A single tryptophan, set in a β-strand, marks the surface considered here on a WGR domain protein from Leptospira. Around it, the site takes in further strands, loops and part of a helix. The binder is an antibody Fv with a heavy chain (HC) and a light chain (LC).

Target sequence: MKHYLTFQDDKSDKFWQIEVSENSFTVTYGKTGTSGQTQIKTFDDKEICLKEAKKLISEKLKKVM

Starting Fv: VH: EVKLVESGGGLVKPGGSLKLSCAASGFTLRRSLVSWVRQTADKRLEWVASISVGGITYYSGSVKGRFTISRDIARNILYLQMSSLRSEDTAMYYCARTDYRYDALYYWGQGTLVTVSA VL: DVVVTQTPLSLPVSLGDQASISCRSSQSLVNWNGIQNLEWYLQKPGQSPKLLIYKASNRASGVPDRFSGSGSGTDFTLKISRVEAEDLGVYYCFQTLNVYQTFGGGTKLEIK

Predicted starting complex, target first:
């Protein structure tokens, strides 16, 4: 599962991306057009990982507004 | 019971190579974020390398291009292949596993000593 | 690179004293989600490092409540309210803002 979001206003153009693989997800974020910074989170099982990833996507979509 | 046991340390001359092993038990490397951390004689700690669940590797700038982290999933062994060794690579090398509850290095081995000396 | 600087390098105390250790980061350790990406470890002589505090202020399981972490952004503090003999050793802060992680230089807590 992979989601890529961009956040753009007069002063910034930023991205946020999450990719789920098994029991781990990777978040990459930063200024659009750069490689950004990477964070990894690992869980005990893949169902928990996917649930947490979907929660973060939902929360991030709310913050874009 | 989670257990990590490092081995393969020893004395090596500058420019030499050495392969460290970390035998893991009580968990599977397949599903784990695992790392090498080293400690020099002055007690400073340095993160060296990590390998993700998906097999993506990350290296500190001090070792990138010289060290390779890898794993044998079937045997549940983590490796650190060290090449072009320098005196500043002399350290106790620990393997460590991230615990999902803390998102931090909770499990550590006892370490294996690498000495790089002419 | 994110640099973290610990002060003091050596902290002599009497048993029962309060001890305070500072960790300062070259850039904010707050991720996009508000998490403080700062951990504290204790290494006792002859042992491997042991996690004390994660996400700047949360105690790991089994860590006594006399240990507390605080701070945000670039400035972080570990406090020990009443130092006991078992608390002696070297304390490290560790930043995990991204996959390229760095330790502070360490603070040796010792009896004066």
């Amino acid at each position: 599962m992979k989601h890529y979001l961009t956040f753009q206003d007069d002063k910034s153009d930023k991205f946020w991306q999450i990719e789920v693989s098994e029991n781990s997800f990777t978040v990459t974020y930063g200024k659009t057009g750069t490689s950004g910074q990477t964070q990894i989170k690992t869980f005990d099982d893949k169902e928990i990982c996917l649930k947490e990833a979907k929660k973060l996507i939902s929360e991030k979509l709310k913050k874009v507004m | 019971e989670v257990k990590l046991v490092e081995s393969g340390g020893g004395l090596v001359k500058p420019g030499g190579s050495l392969k460290l092993s970390c035998a893991a038990s009580g968990f599977t490397l397949r599903r784990s974020l695992v790392s090498w951390v080293r400690q020099t004689a002055d007690k400073r700690l340095e993160w060296v390398a990590s390998i993700s669940v998906g097999g993506i590797t990350y290296y500190s700038g001090s070792v990138k291009g010289r060290f390779t982290i890898s794993r044998d999933i079937a045997r549940n062994i983590l490796y650190l292949q060290m090449s072009s060794l320098r005196s500043e690579d002399t350290a106790m090398y620990y393997c460590a596993r991230t615990d999902y509850r803390y998102d931090a290095l909770y499990y550590w081995g006892q370490g294996t000593l690498v000495t790089v000396s002419a | 690179d994110v640099v973290v600087t610990q002060t003091p390098l050596s902290l002599p105390v009497s048993l029962g004293d309060q001890a305070s250790i500072s960790c300062r980061s070259s850039q904010s350790l707050v991720n996009w989600n508000g998490i403080q990406n700062l951990e504290w470890y204790l290494q006792k002589p002859g042992q491997s490092p042991k996690l004390l505090i994660y996400k700047a202020s949360n105690r790991a399981s089994g860590v006594p409540d006399r240990f507390s972490g605080s701070g945000s952004g670039t400035d972080f503090t570990l406090k020990i309210s009443r130092v006991e003999a078992e608390d002696l050793g070297v304390y490290y802060c560790f930043q995990t803002l991204n996959v390229y992680q760095t330790f502070g230089g360490g603070t040796k807590l010792e009896i004066k």

All structures and binding effects described here are predicted by computation, and none is measured. Numbering runs sequentially along each chain, and residues without an HC or LC label belong to the target. Each step edits the best design so far, called the reference, and is judged against it. The starting Fv cannot be placed reliably on the target, so its contacts are unknown.

Step 1 makes HC R31S, removing a long, positive side chain from CDR-H1. The variant is dropped, as it is predicted to bind worse. It too lacks a dependable pose, so no contact explains the loss.

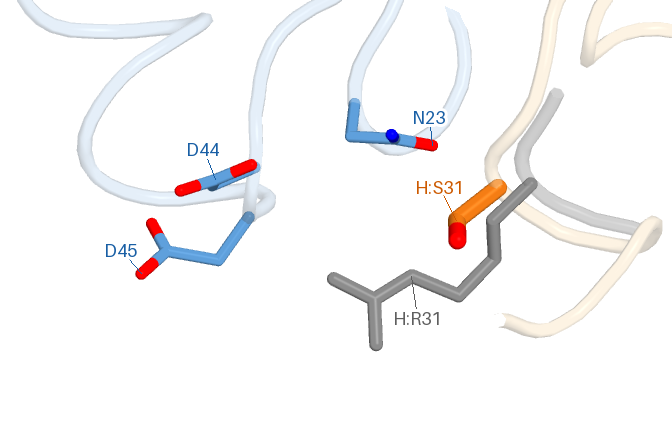
HC R31S near target N23, D44 and D45, with the old side chain gray, the new one orange and target residues blue. In every panel, a dashed line is a polar contact in that particular model; some don't hold up in repeat predictions, and the text doesn't count them.

Step 2, HC S52Y, replaces a small CDR-H2 serine with an aromatic ring. The computed effect on binding is about neutral. Placement remains uncertain, and the serine stays.

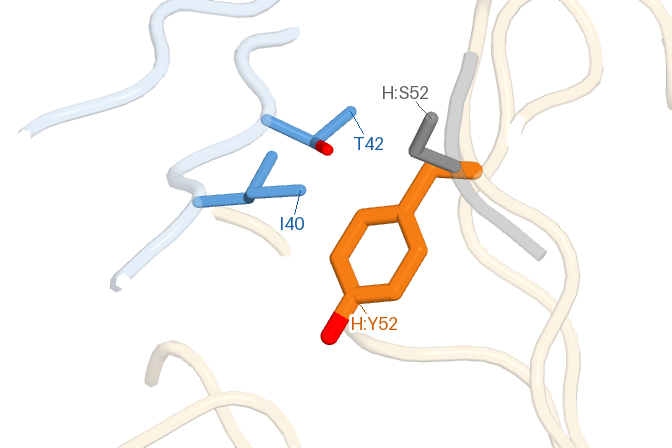
HC S52Y with target I40 and T42.

Step 3, HC V53Q, exchanges the neighbouring branched valine for a longer, polar residue. Swapped into the reference, it impairs predicted binding. The unresolved complex offers no reason.

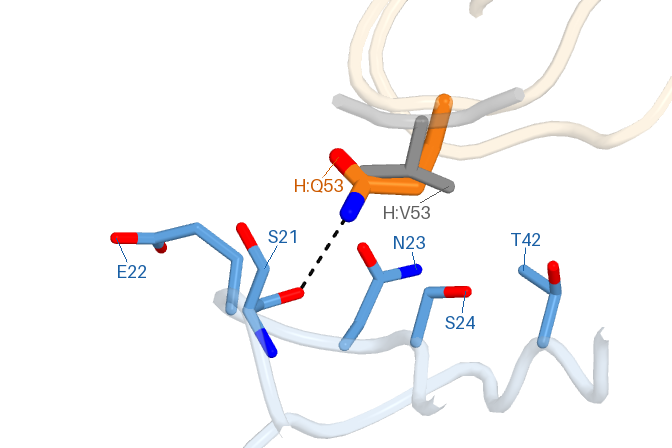
HC V53Q with target N23, S24 and T42.

Step 4, HC Y100I, removes a ring and its hydroxyl from CDR-H3. Carrying it, the Fv is expected to be a weaker binder. The ring may be useful, although no trustworthy pose shows how.

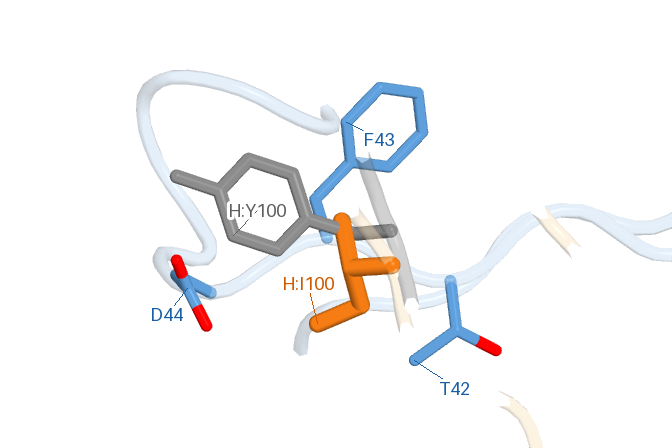
HC Y100I with target T42, F43 and D44.

Step 5, HC L33Q, turns a hydrophobic CDR-H1 position polar. It seems from the modelled outcome that this variant binds less strongly, again with no contacts to interpret.

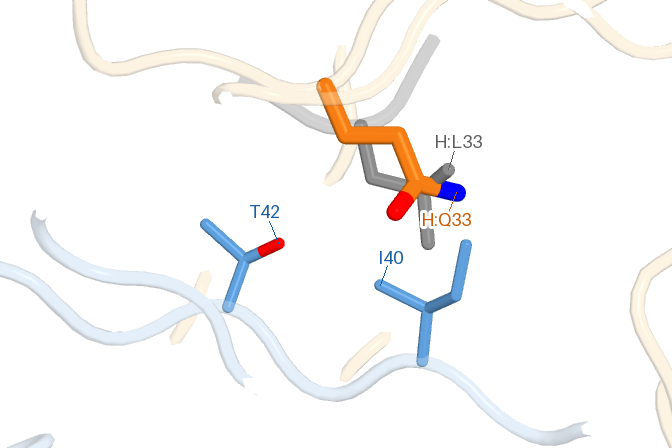
HC L33Q with target I40 and T42.

Step 6, HC D103G, strips an acidic side chain from CDR-H3. The variant is predicted to bind less strongly. Lost charge or a looser loop could be responsible, but the pose stays undefined.

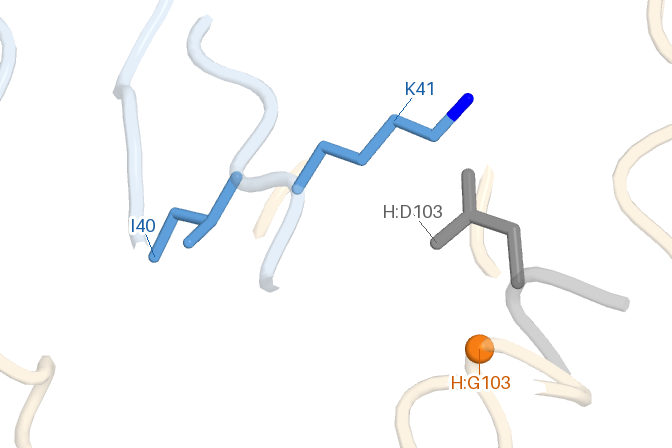
HC D103G with target I40 and K41.

Step 7 pairs HC Y58M, replacing a CDR-H2 ring, with LC V99N, replacing a CDR-L3 valine. The pair is set aside, with worse predicted binding. No clear placement emerges, and the two effects cannot be separated.

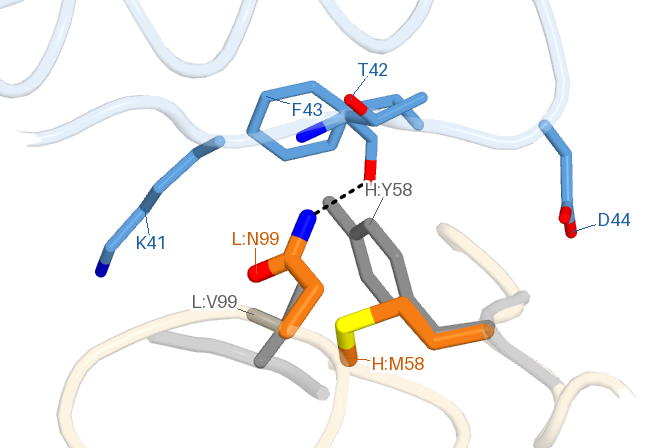
HC Y58M and LC V99N, with the old binder laid onto the new pose, near target K41, T42, F43 and D44.

Step 8 combines the larger hydrophobe of HC V53L with the shorter amide of LC Q27N in CDR-L1. The computed effect is unfavorable for binding. The complex is still unresolved, and either edit could be the cause.

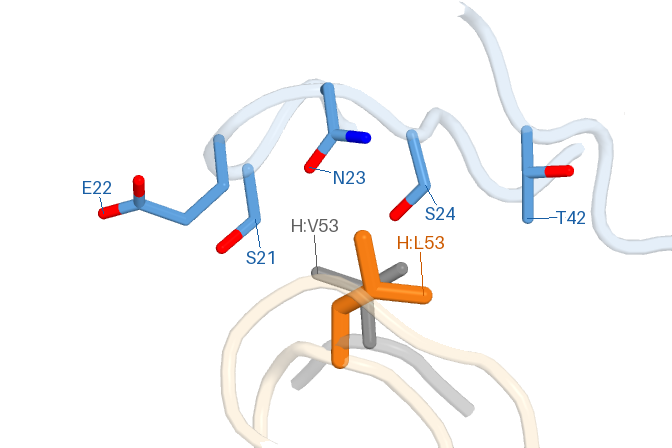
HC V53L with target N23, S24 and T42.

Step 9, LC N31D, gives a CDR-L1 asparagine with no assignable partner a negative charge at nearly the same size. The edit boosts predicted binding and enters the reference. A credible pose now appears, in which LC D31 rests against target Q39 and hydrogen-bonds to it. A carboxylate is a good acceptor for a glutamine amide, and this pairing may help fix the orientation of the Fv.

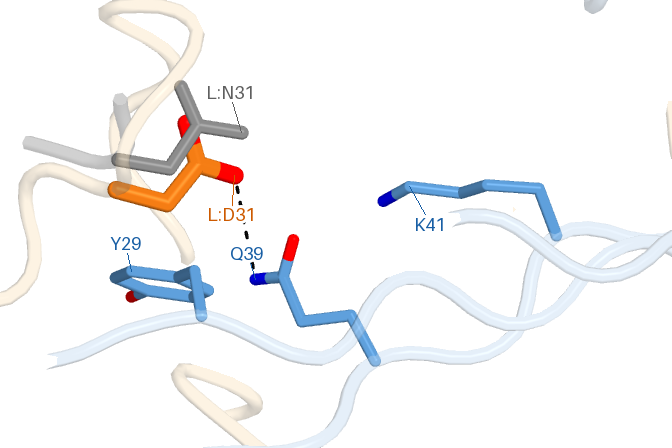
LC N31D with target Y29, Q39 and K41.

Step 10 joins HC R31S to HC L33E. In the reference, HC R31 lies against target N23, makes a backbone hydrogen bond with it, and bonds to the backbone of D44, while HC L33 contacts I40. Carrying both edits, the Fv is predicted to be a much weaker binder. The pose dissolves. Losing the arginine's reach and putting a charge beside an isoleucine are both plausible costs, consistent with steps 1 and 5, but their shares are unknown.

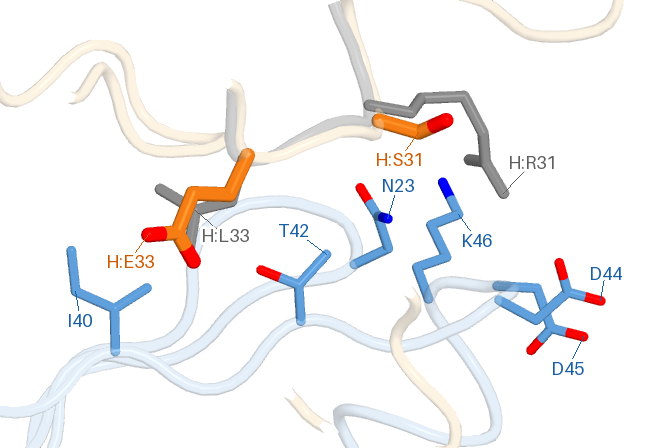
HC R31S and HC L33E, laid onto the earlier design's pose, with target N23, I40 and D44.

Step 11 makes LC W32F. This CDR-L1 tryptophan nestles among target W16, V27, Y29, L56 and K60 and hydrogen-bonds to Q39. The variant's computed binding appears weaker than that of the reference, and it can no longer be placed reliably. Phenylalanine is aromatic but smaller and lacks the indole NH, so it likely covers less of this hydrophobic patch while giving up the bond.

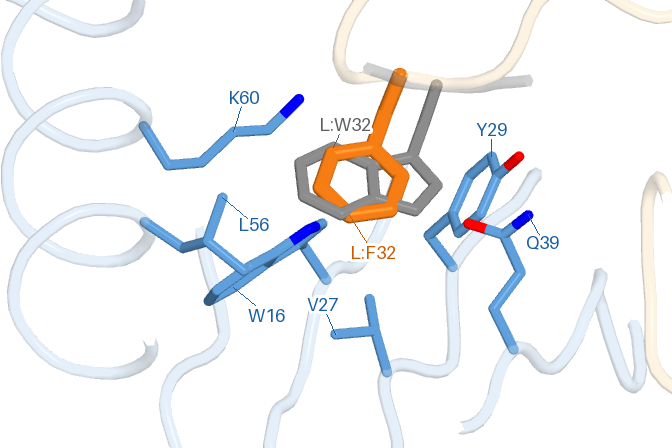
LC W32F with target W16, V27, Y29, Q39, L56 and K60.

Step 12, LC D31Q, replaces the aspartate bonded to target Q39. The variant is expected to bind far less strongly, and its position becomes uncertain. Since asparagine and glutamine both trail aspartate, the negative charge appears to matter, perhaps together with a short reach.

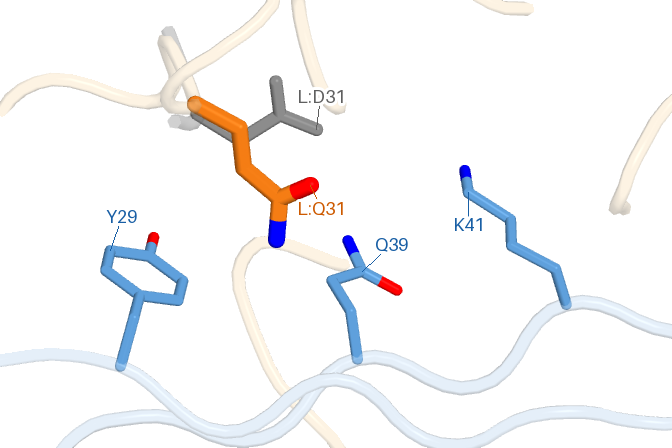
LC D31Q with target Y29, Q39 and K41.

Step 13 applies HC V53D, at a valine touching target S24, and LC W32T, at the tryptophan covering the W16 patch. The variant is discarded, with far worse predicted binding and no settled pose. Threonine should fill the patch even less well than phenylalanine, and the aspartate may be costly to bury, but neither is tested alone.

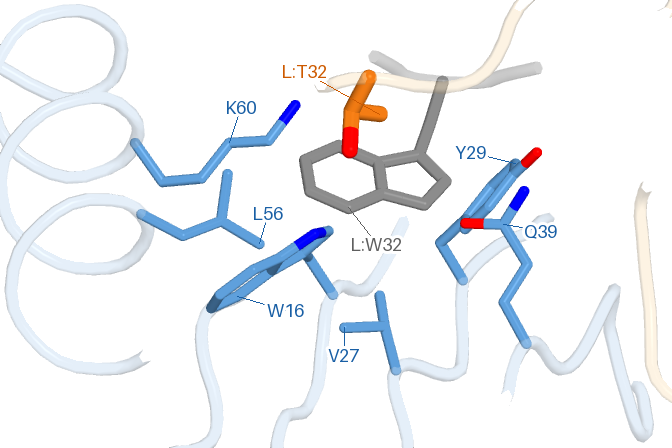
LC W32T with target W16, V27, Y29, Q39, L56 and K60.

Step 14 introduces HC L33H and HC G54K. The leucine contacts target I40, and the CDR-H2 glycine only grazes S21. The computed effect is favorable for binding, and both edits join the reference. HC H33 keeps the I40 contact, while HC K54 lies along S21 and forms a salt bridge with E19. Elsewhere, HC V53 reaches T42 and LC N98 gains a hydrogen bond to Q37. The new charge pair is an attractive explanation, though the gain can be assigned only to the two edits together.

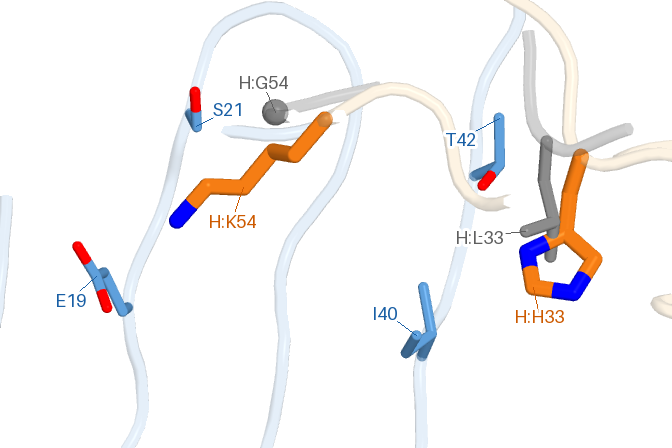
HC L33H and HC G54K with target E19, S21, I40 and T42.

Step 15, HC D99V, alters a CDR-H3 aspartate that has no persistent contact with the target. Swapped into the reference, it severely impairs predicted binding, and the pose is lost. Interface contacts do not explain this; the aspartate may support the shape of its loop.

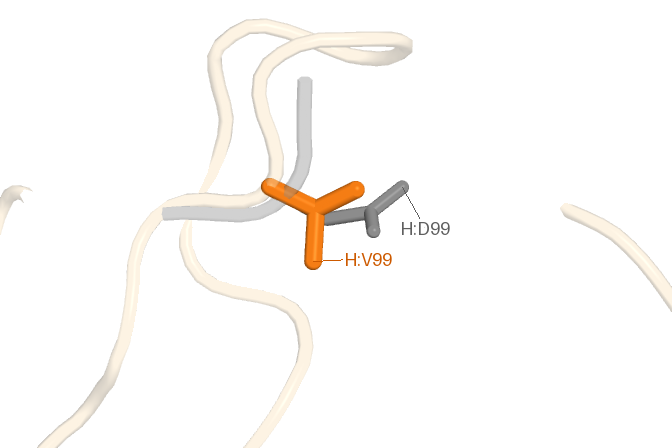
HC D99V, laid onto the earlier design's pose, with no target residue close enough to draw.

Step 16 returns to HC S52Y, where the serine now just brushes target I40. Carrying the tyrosine, the Fv is predicted to be a stronger binder, and it becomes the reference. The ring settles against I40, while HC H33 loses its contact there. A broad ring plausibly covers the isoleucine better. The same edit is about neutral in step 2, which suggests that it helps only once other residues hold the Fv in place.

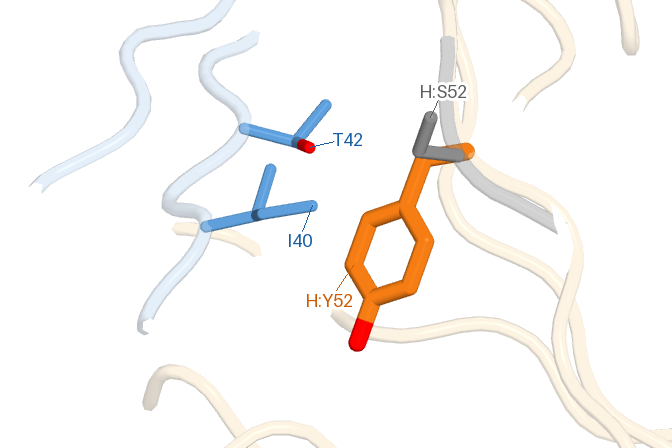
HC S52Y with target I40 and T42.

Step 17, HC Y58G, removes another ring that leans on target I40. The variant's modelled binding appears far weaker than that of the reference, and it cannot be positioned with confidence. Glycine probably leaves I40 partly uncovered and may also loosen the backbone.

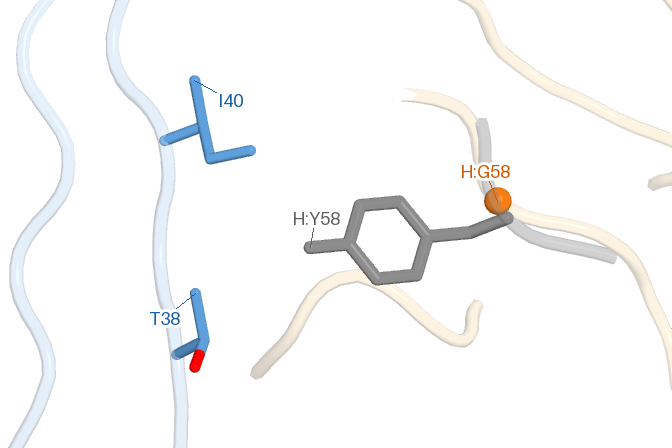
HC Y58G with target T38 and I40.

Step 18 makes LC L97V and LC V99L in CDR-L3. The leucine touches target Q37 and makes a backbone hydrogen bond with Q39; the valine touches T38 and I40 and pairs backbone to backbone with T38. The variant is predicted to bind less strongly and is not kept. LC V97 retains the Q39 bond but loses Q37, and LC L99 retains its packing but loses the T38 bond. The salt bridge from HC K54 to E19 and the bond from LC N98 to Q37 also disappear. The changed side-chain sizes may shift the Fv along the strand, with neither edit separately accountable.

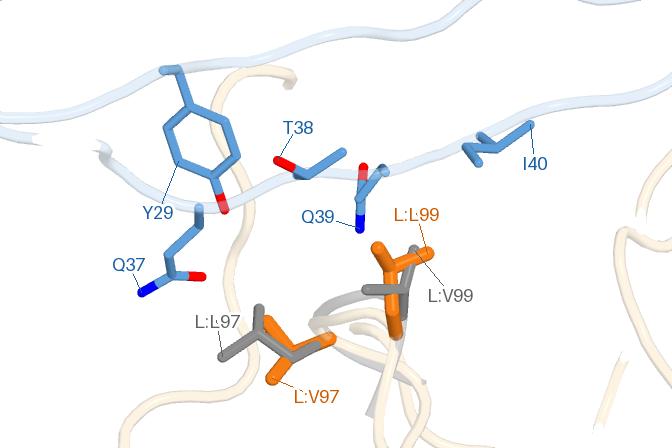
LC L97V and LC V99L with target Q37, T38, Q39 and I40.

The best design overall is the reference from step 16, carrying LC N31D, HC L33H, HC G54K and HC S52Y. Its predicted binding is far better than that of the starting Fv, although confidence in its interface is only moderate.

Final Fv: VH: EVKLVESGGGLVKPGGSLKLSCAASGFTLRRSHVSWVRQTADKRLEWVASIYVKGITYYSGSVKGRFTISRDIARNILYLQMSSLRSEDTAMYYCARTDYRYDALYYWGQGTLVTVSA VL: DVVVTQTPLSLPVSLGDQASISCRSSQSLVDWNGIQNLEWYLQKPGQSPKLLIYKASNRASGVPDRFSGSGSGTDFTLKISRVEAEDLGVYYCFQTLNVYQTFGGGTKLEIK

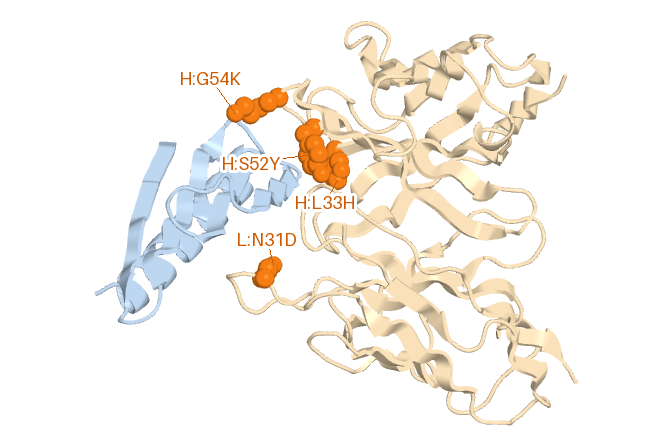
The whole final complex, with the target pale blue, the binder pale orange and side chains that differ from the start as orange spheres.

For this target, the predictions favor a tryptophan at LC 32 to cover the patch around W16, and a short acid at LC 31, both bonding to Q39. Target I40 is best served by aromatic rings at HC 52 and HC 58. Leucine at LC 97 and valine at LC 99 suit the strand from Q37 to I40, where backbone hydrogen bonds accompany the packing. Valine at HC 53 fits against N23, S24 and T42, and tyrosine at HC 100 against F43 and D44.

Complementary charges complete the modelled interface: HC K54 meets target E19 and HC D103 meets K41, while HC R30 and HC R97, neither of them varied, meet E22 and D44. HC R31 adds hydrogen bonds at N23 and D44. The predictions argue against shrinking the contacting aromatics, neutralizing LC D31, placing acids at HC 33 or HC 53 (each tried only alongside another edit), and treating HC D99 as dispensable because it makes no lasting contact with the target.